Student: The target is a 4a-hydroxytetrahydrobiopterin dehydratase from Piscirickettsiaceae: MSPKWKQRDKAGTLEARYEFASFDVLREFLDEVAEVAETVGHHPNLSFGREHVSVIIYAHEQSGLSDIDFALAQGIDGALLKVTQETAE

The starting design is a 65-residue minibinder: NPPPVVTLPLSGGDLIEIIVNNLERTRRKFAVARQQRDEEAVELYDVGLRYLSRALRREIERQAQ

Backbone model:
């Protein structure tokens, strides 16, 4: 969905990287991603440091990327918007 | 001799192994952060460990179904 996502059909992955200037916002993002993953029923692989989170969504189905993977990517984009909008409000 | 089924997607065992490796890596980062008394990093990796532990549990449950 979002232009941040790289779709790798041969590897069966969707990959994105998110940058954060605030640790509190990054921590809230991780918490929101956890909730999105529970709701969707699919968990991304996360790698993180103090100022970034790298996300790799591995295809849920053995046949390759499918609707659940794209729904997870959309949900993670929504998590970013939520945590950045909450800090502005 | 089965034909090579190589590429996509990763098998269920591969997914669990990926999460376990990430969990182990994160535990090492947590230990380093504690040694350095880096409170933000300790909190960060604690949050990460909680996420990865849940993700591992959910993947194991999914494959058991």
């Amino acid at each position: 969905m979002s232009p941040k996502w790289k779709q790798r059909d041969k590897a069966g992955t969707l990959e994105a990287r998110y940058e954060f200037a605030s640790f509190d916002v990054l921590r809230e993002f991780l918490d929101e991603v956890a909730e999105v993953a529970e709701t969707v029923g699919h968990h991304p692989n996360l790698s993180f440091g103090r100022e970034h989170v790298s996300v790799i969504i591995y295809a849920h189905e053995q046949s390759g990327l499918s609707d659940i993977d794209f729904a997870l990517a959309q949900g993670i984009d929504g998590a970013l918007l939520k945590v950045t909008q909450e800090t502005a409000e | 001799n089965p034909p090579p089924v190589v590429t996509l997607p990763l098998s269920g065992g591969d997914l669990i192994e990926i999460i376990v490796n990430n969990l182990e890596r994160t535990r090492r980062k947590f230990a380093v952060a504690r040694q350095q008394r880096d409170e933000e990093a300790v909190e960060l990796y604690d949050v990460g460990l909680r996420y990865l532990s849940r993700a591992l549990r959910r993947e194991i449950e999914r494959q058991a179904q």

How does it sit?

Tutor: All structures and outcomes here are computed predictions, not measurements. The binder's second helix supplies most of the interface. Its Leu44 rests against target Phe23, Phe48 and Gly49, while its Tyr51 meets target Ala34, His43, Pro44 and Leu46. Binder Asp38, Glu43 and Arg58 form salt bridges with target Arg50, Arg27 and Glu38, respectively. Binder Leu10, in a loop, joins Leu15 and Ile18 of the first helix around target Tyr58.

Student: Do p.Thr7Ile, p.Leu8Arg, p.Glu43Val and p.Tyr45Phe in the binder together weaken the interaction?

Tutor: Yes, predicted binding weakens greatly, and no reliable pose emerges. Valine cannot keep Glu43's salt bridge to target Arg27, but the residues touching target Ala11 and Phe48 change too, so the cause is unresolved.

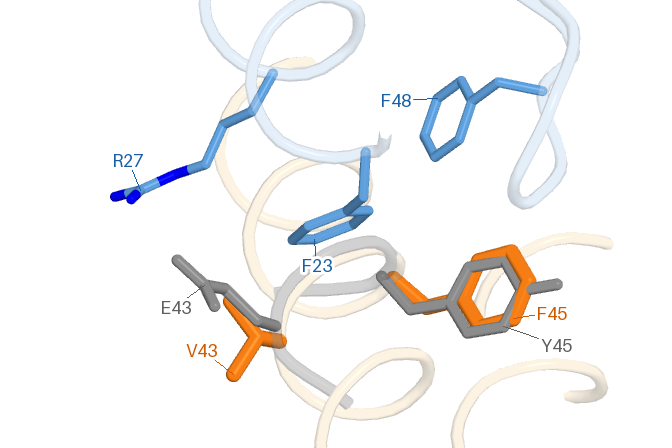
Binder p.Glu43Val and p.Tyr45Phe, old side chains gray and new orange, with target Phe23, Arg27 and Phe48 in blue. Dashes in these pictures mark polar contacts in a single prediction; only those that persist from model to model count as bonds in the text.

Student: Does combining p.Leu8Glu, p.Leu44Val, p.Tyr45Leu and p.Val47His sacrifice binding strength?

Tutor: Yes, much of the predicted strength goes, and the binder's placement is uncertain. Smaller side chains at binder positions 44 and 45 may cover target Phe48 poorly, and polar histidine may not suit target Leu30, though no effect is isolated.

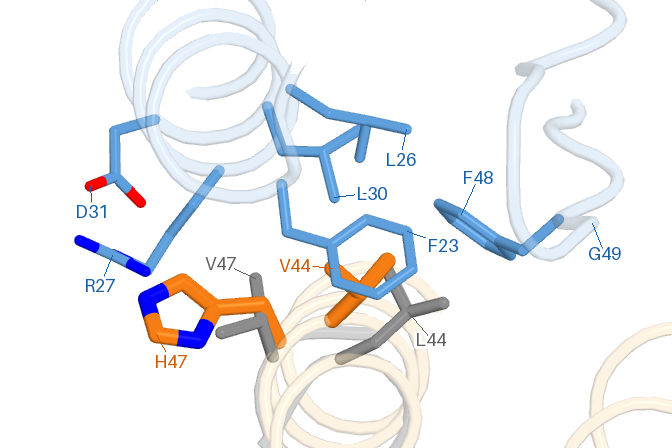
Binder p.Leu44Val and p.Val47His with target Phe23, Arg27, Leu30 and Phe48.

Student: Is p.Leu15Ile better, worse or a tie?

Tutor: Worse, in the prediction. Binder Leu15 lies against target Tyr58, whereas isoleucine only grazes target Ala59. Branching nearer the backbone may spoil that fit. Elsewhere, binder Arg62 gains a hydrogen bond to target His60, but binder Tyr51 loses its packing with target His43.

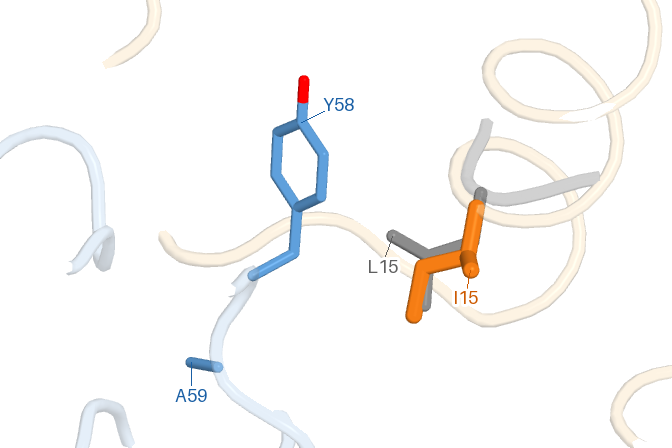
Binder p.Leu15Ile with target Tyr58 and Ala59.

Student: Do p.Pro9Lys, p.Leu15Phe, p.Tyr51Arg and p.Arg54Lys weaken the interaction?

Tutor: Yes, the modelled interaction is far weaker, with no dependable pose. Binder Tyr51 offers a ring for packing and a hydrogen bond to the backbone of target Pro44. Charged arginine may fit that partly nonpolar site badly, but the other substitutions could also contribute.

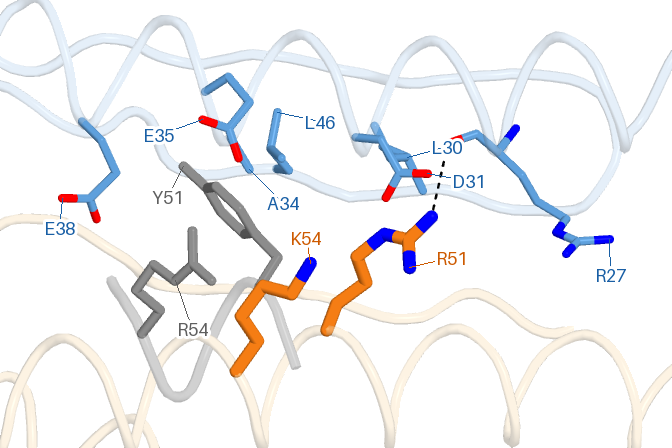
Binder p.Tyr51Arg and p.Arg54Lys with target Leu30, Ala34, Glu38 and Leu46.

Student: Does p.Ile18Met sacrifice strength?

Tutor: Yes, predicted strength falls. Both side chains reach target Tyr58 from the first helix, so the contacts do not explain the loss.

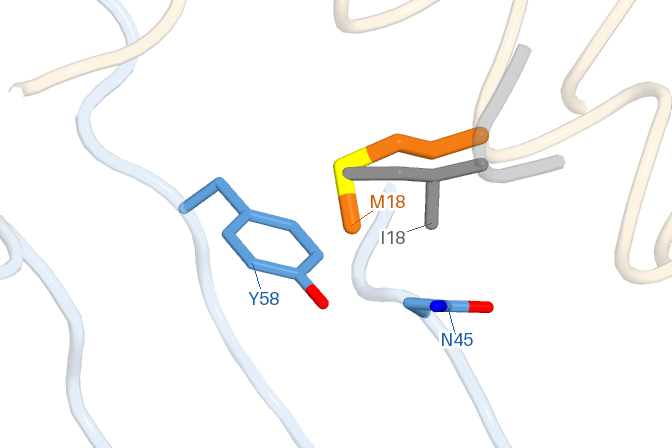
Binder p.Ile18Met with target Asn45 and Tyr58.

Student: How would you tag p.Leu44Tyr?

Tutor: Far worse, as computed, with no trustworthy placement. Leucine nestles among target Phe23, Phe48 and Gly49, where a bulkier ring with a polar tip probably does not fit.

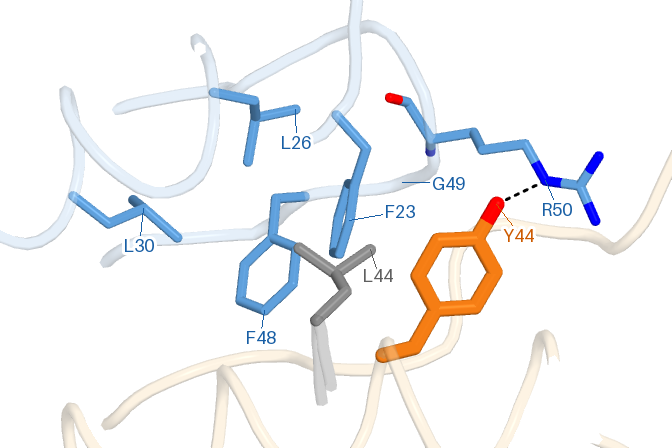
Binder p.Leu44Tyr with target Phe23, Phe48 and Gly49.

Student: Does p.Gly48Tyr weaken the interaction?

Tutor: Yes, the prediction is much weaker and the pose unresolved. Binder Gly48, in the second helix, just brushes target Phe48. Having no side chain may be what lets the helix lie close.

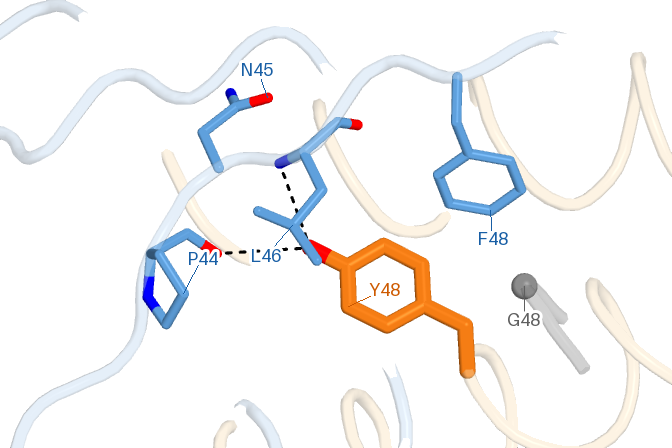
Binder p.Gly48Tyr with target Leu46 and Phe48.

Student: Do p.Thr7Glu, p.Lys29Val, p.Leu44Glu and p.Arg54Asn cost binding strength?

Tutor: Yes, expected strength drops sharply, and no convincing complex appears. Replacing binder Leu44 with a charge beside the target's phenylalanines is a plausible cause, although this round cannot separate it from the rest.

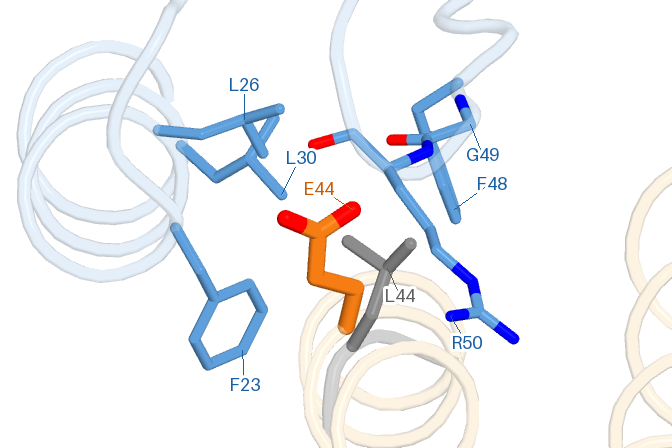
Binder p.Leu44Glu, overlaid on the baseline pose, with target Phe23, Leu30 and Phe48.

Student: Better, worse or tie for p.Leu15Met, p.Glu40Lys and p.Arg58Asn?

Tutor: Much worse by prediction, without a reliable pose. Short, neutral asparagine cannot reproduce Arg58's salt bridge to target Glu38. The other substitutions alter residues touching target Tyr58 and Phe23, so any of them could matter.

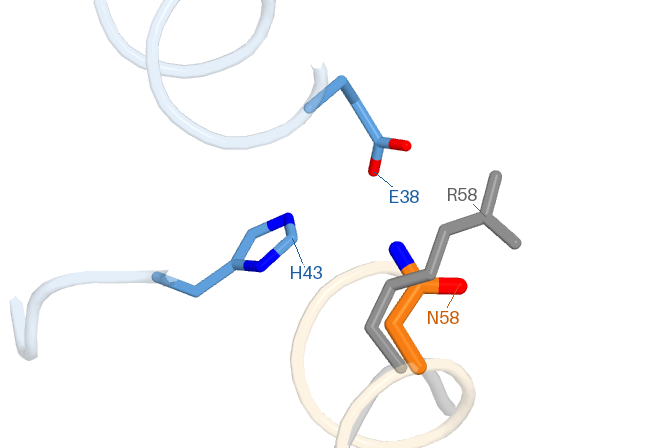
Binder p.Arg58Asn, overlaid on the baseline pose, with target Glu38 and His43.

Student: Does p.Gly48Asp weaken the interaction?

Tutor: Yes, modelled binding is far weaker and the placement doubtful. With both aspartate and tyrosine faring badly, the space beside target Phe48 seems to tolerate neither charge nor bulk.

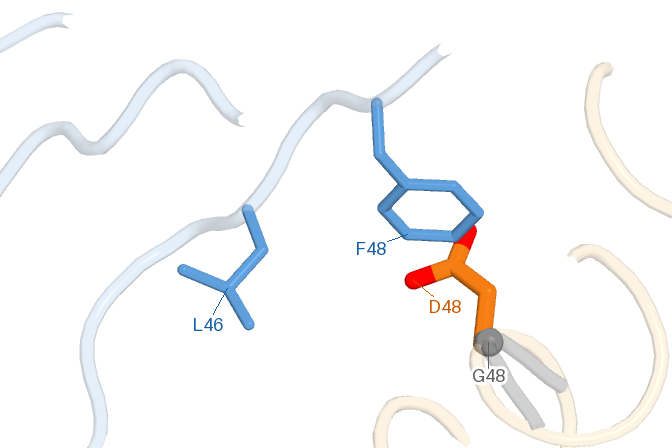
Binder p.Gly48Asp, overlaid on the baseline pose, with target Leu46 and Phe48.

Student: Does p.Val47Met sacrifice strength?

Tutor: No, predicted strength improves greatly, and this variant replaces the starting design as the baseline. Valine touches target Arg27 and Leu30 from the second helix. Methionine leans on that arginine, while binder Arg25 gains a hydrogen bond to target Ser47. The longer, flexible side chain may follow arginine's nonpolar stem better, though the contacts hardly explain so large a gain.

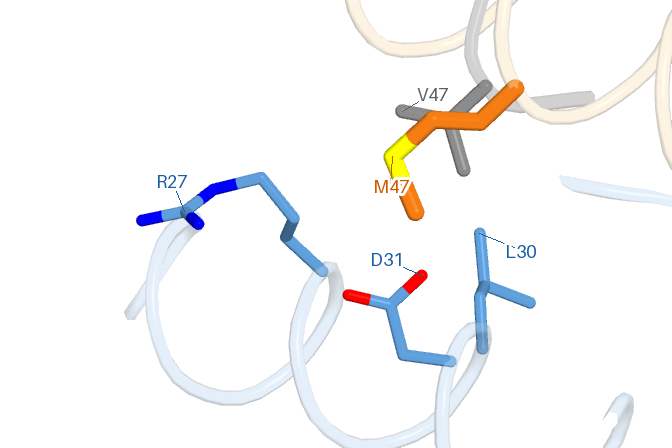
Binder p.Val47Met with target Arg27, Leu30 and Asp31.

Student: Which tag fits p.Val6Gly, p.Leu8His and p.Pro9Ile together?

Tutor: Better, as predicted, and these loop substitutions all join the baseline. Binder Ile9 reaches target Gln62 as well as Gly64, which proline already touches. Binder position 6 stays in light contact. The backbone hydrogen bond that binder Leu8 makes to target Lys10 in the previous baseline disappears, as does the bond to target Ser47. The extra packing may outweigh those losses, but isoleucine is not tested alone.

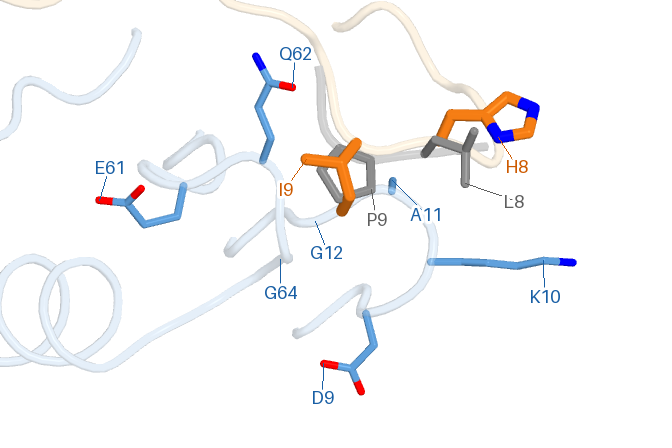
Binder p.Pro9Ile and p.Leu8His with target Lys10, Ala11, Gln62 and Gly64.

Student: Do p.Val5Tyr, p.Leu15Trp and p.Tyr51Leu weaken the interaction?

Tutor: Yes, computed binding weakens severely. Binder Tyr5 finds no lasting partner, while Trp15 keeps target Tyr58 and adds target Thr13. Binder Leu51 touches only target Leu30, giving up tyrosine's broad packing and hydrogen bond, and binder Ala55 leaves target His43. Losing Tyr51 is the likeliest cause, though unproven.

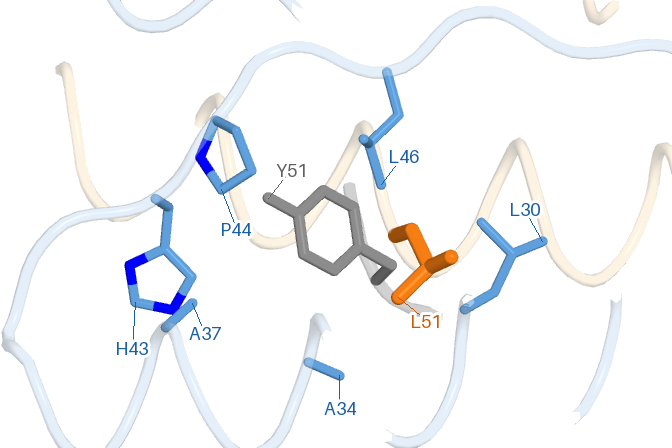
Binder p.Tyr51Leu with target Leu30, Ala34, His43, Pro44 and Leu46.

Student: Do p.Thr7Ser, p.Glu40Gln, p.Leu52Phe and p.Glu59Gln sacrifice strength?

Tutor: No, expected strength improves, and all are carried forward. Binder Gln40 stays against target Phe23 and adds a hydrogen bond to target Arg50. Binder Phe52 reaches nonpolar target Leu46 and Phe48, where leucine has no persistent contact. Binder Ser7 only skims the target, and Gln59 has no steady partner. Binder Arg62 gains a hydrogen bond to target His60 and a salt bridge to target Glu61. However, binder Asn22 loses its bond to the backbone of target Leu46, and binder Tyr51 its packing with target Pro44. The gain may well be shared.

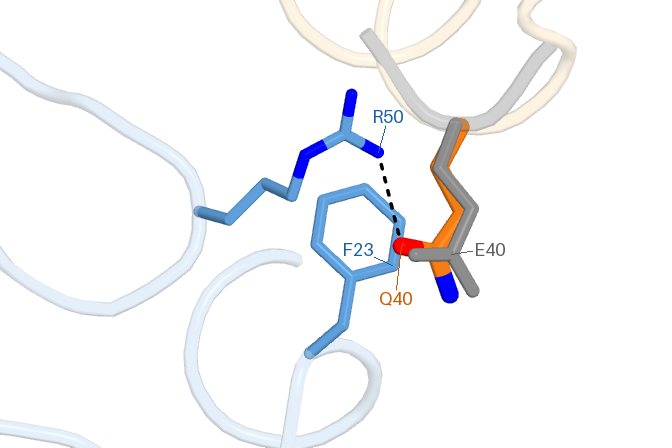
Binder p.Glu40Gln with target Phe23 and Arg50.

Student: Is p.Leu10Pro better, worse or a tie?

Tutor: Far worse, in the model. Binder Leu10 rests on target Tyr58 and hydrogen-bonds through its backbone to target Gln62. Proline keeps neither contact, perhaps because it constrains the loop and lacks a backbone NH. The binder shifts, its Leu15 moving from target Tyr58 to target His42 and its Asn22 losing the bond to target Asn45.

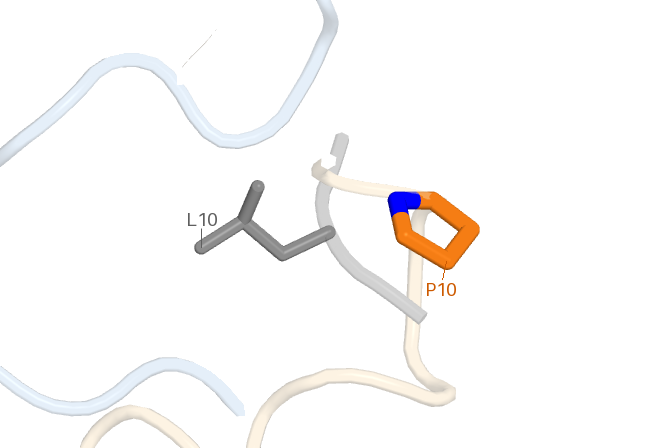
Binder p.Leu10Pro, with the baseline binder overlaid on the variant's pose.

Student: Does p.Pro4Trp weaken the interaction?

Tutor: Yes, predicted binding is much weaker. The binder moves, pulling its Ile9 off target Gln62 and Gly64 and its Leu10 off target Tyr58, while its first helix meets target His42 and His43. Neither residue at position 4 holds a target contact, so the effect seems indirect, perhaps through loop shape.

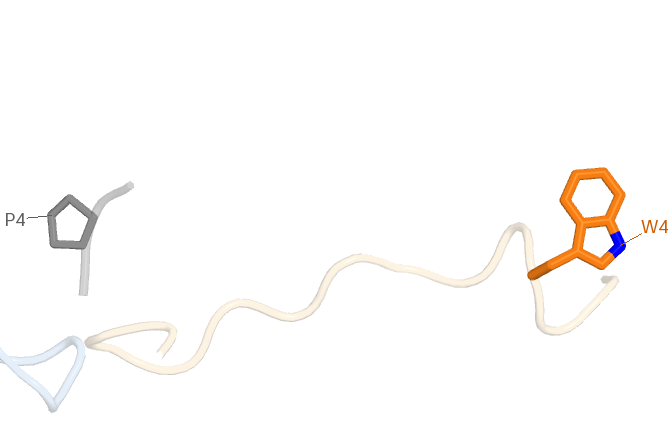
Binder p.Pro4Trp, with the baseline binder overlaid on the variant's pose.

Student: Which design comes out best overall?

Tutor: The one carrying p.Val6Gly, p.Thr7Ser, p.Leu8His, p.Pro9Ile, p.Glu40Gln, p.Val47Met, p.Leu52Phe and p.Glu59Gln. It is predicted to bind far better than the start, with a confidently modelled interface.

Its sequence is: NPPPVGSHILSGGDLIEIIVNNLERTRRKFAVARQQRDEQAVELYDMGLRYFSRALRRQIERQAQ

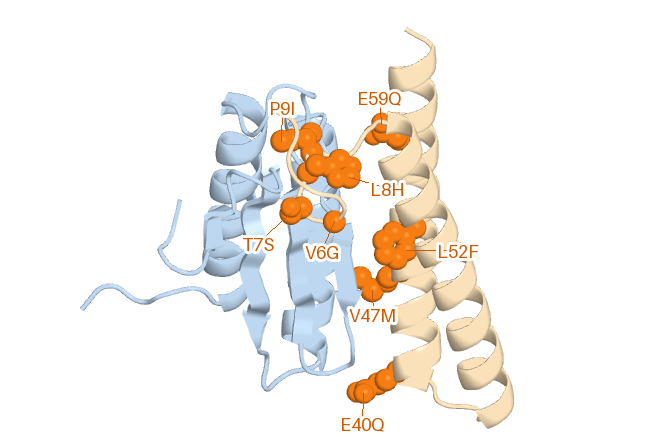
The final complex, target pale blue and binder pale orange, with side chains that differ from the start as orange spheres.

Student: What does this target want from a binder?

Tutor: The predictions favor a closely fitted, largely nonpolar face on the binder's second helix: Leu44 against target Phe23 and Phe48, flexible Met47 along target Arg27 and Leu30, tiny Gly48, and Tyr51 offering both a ring and a hydrogen bond. Methionine is the only gain shown in isolation. Binder Phe52, Gln40 and Ile9 add contacts, but arrive with other substitutions.

Around that face, the favored design pairs binder Asp38 and Glu43 with target arginines, and binder Arg58 and Arg62 with target glutamates. It also keeps aliphatic Leu10, Leu15 and Ile18 around target Tyr58, where even conservative changes to the latter two fare worse. The predictions argue against bulk or charge at binder positions 44 and 48, against replacing Tyr51, and against loop substitutions such as p.Leu10Pro and p.Pro4Trp that displace the binder.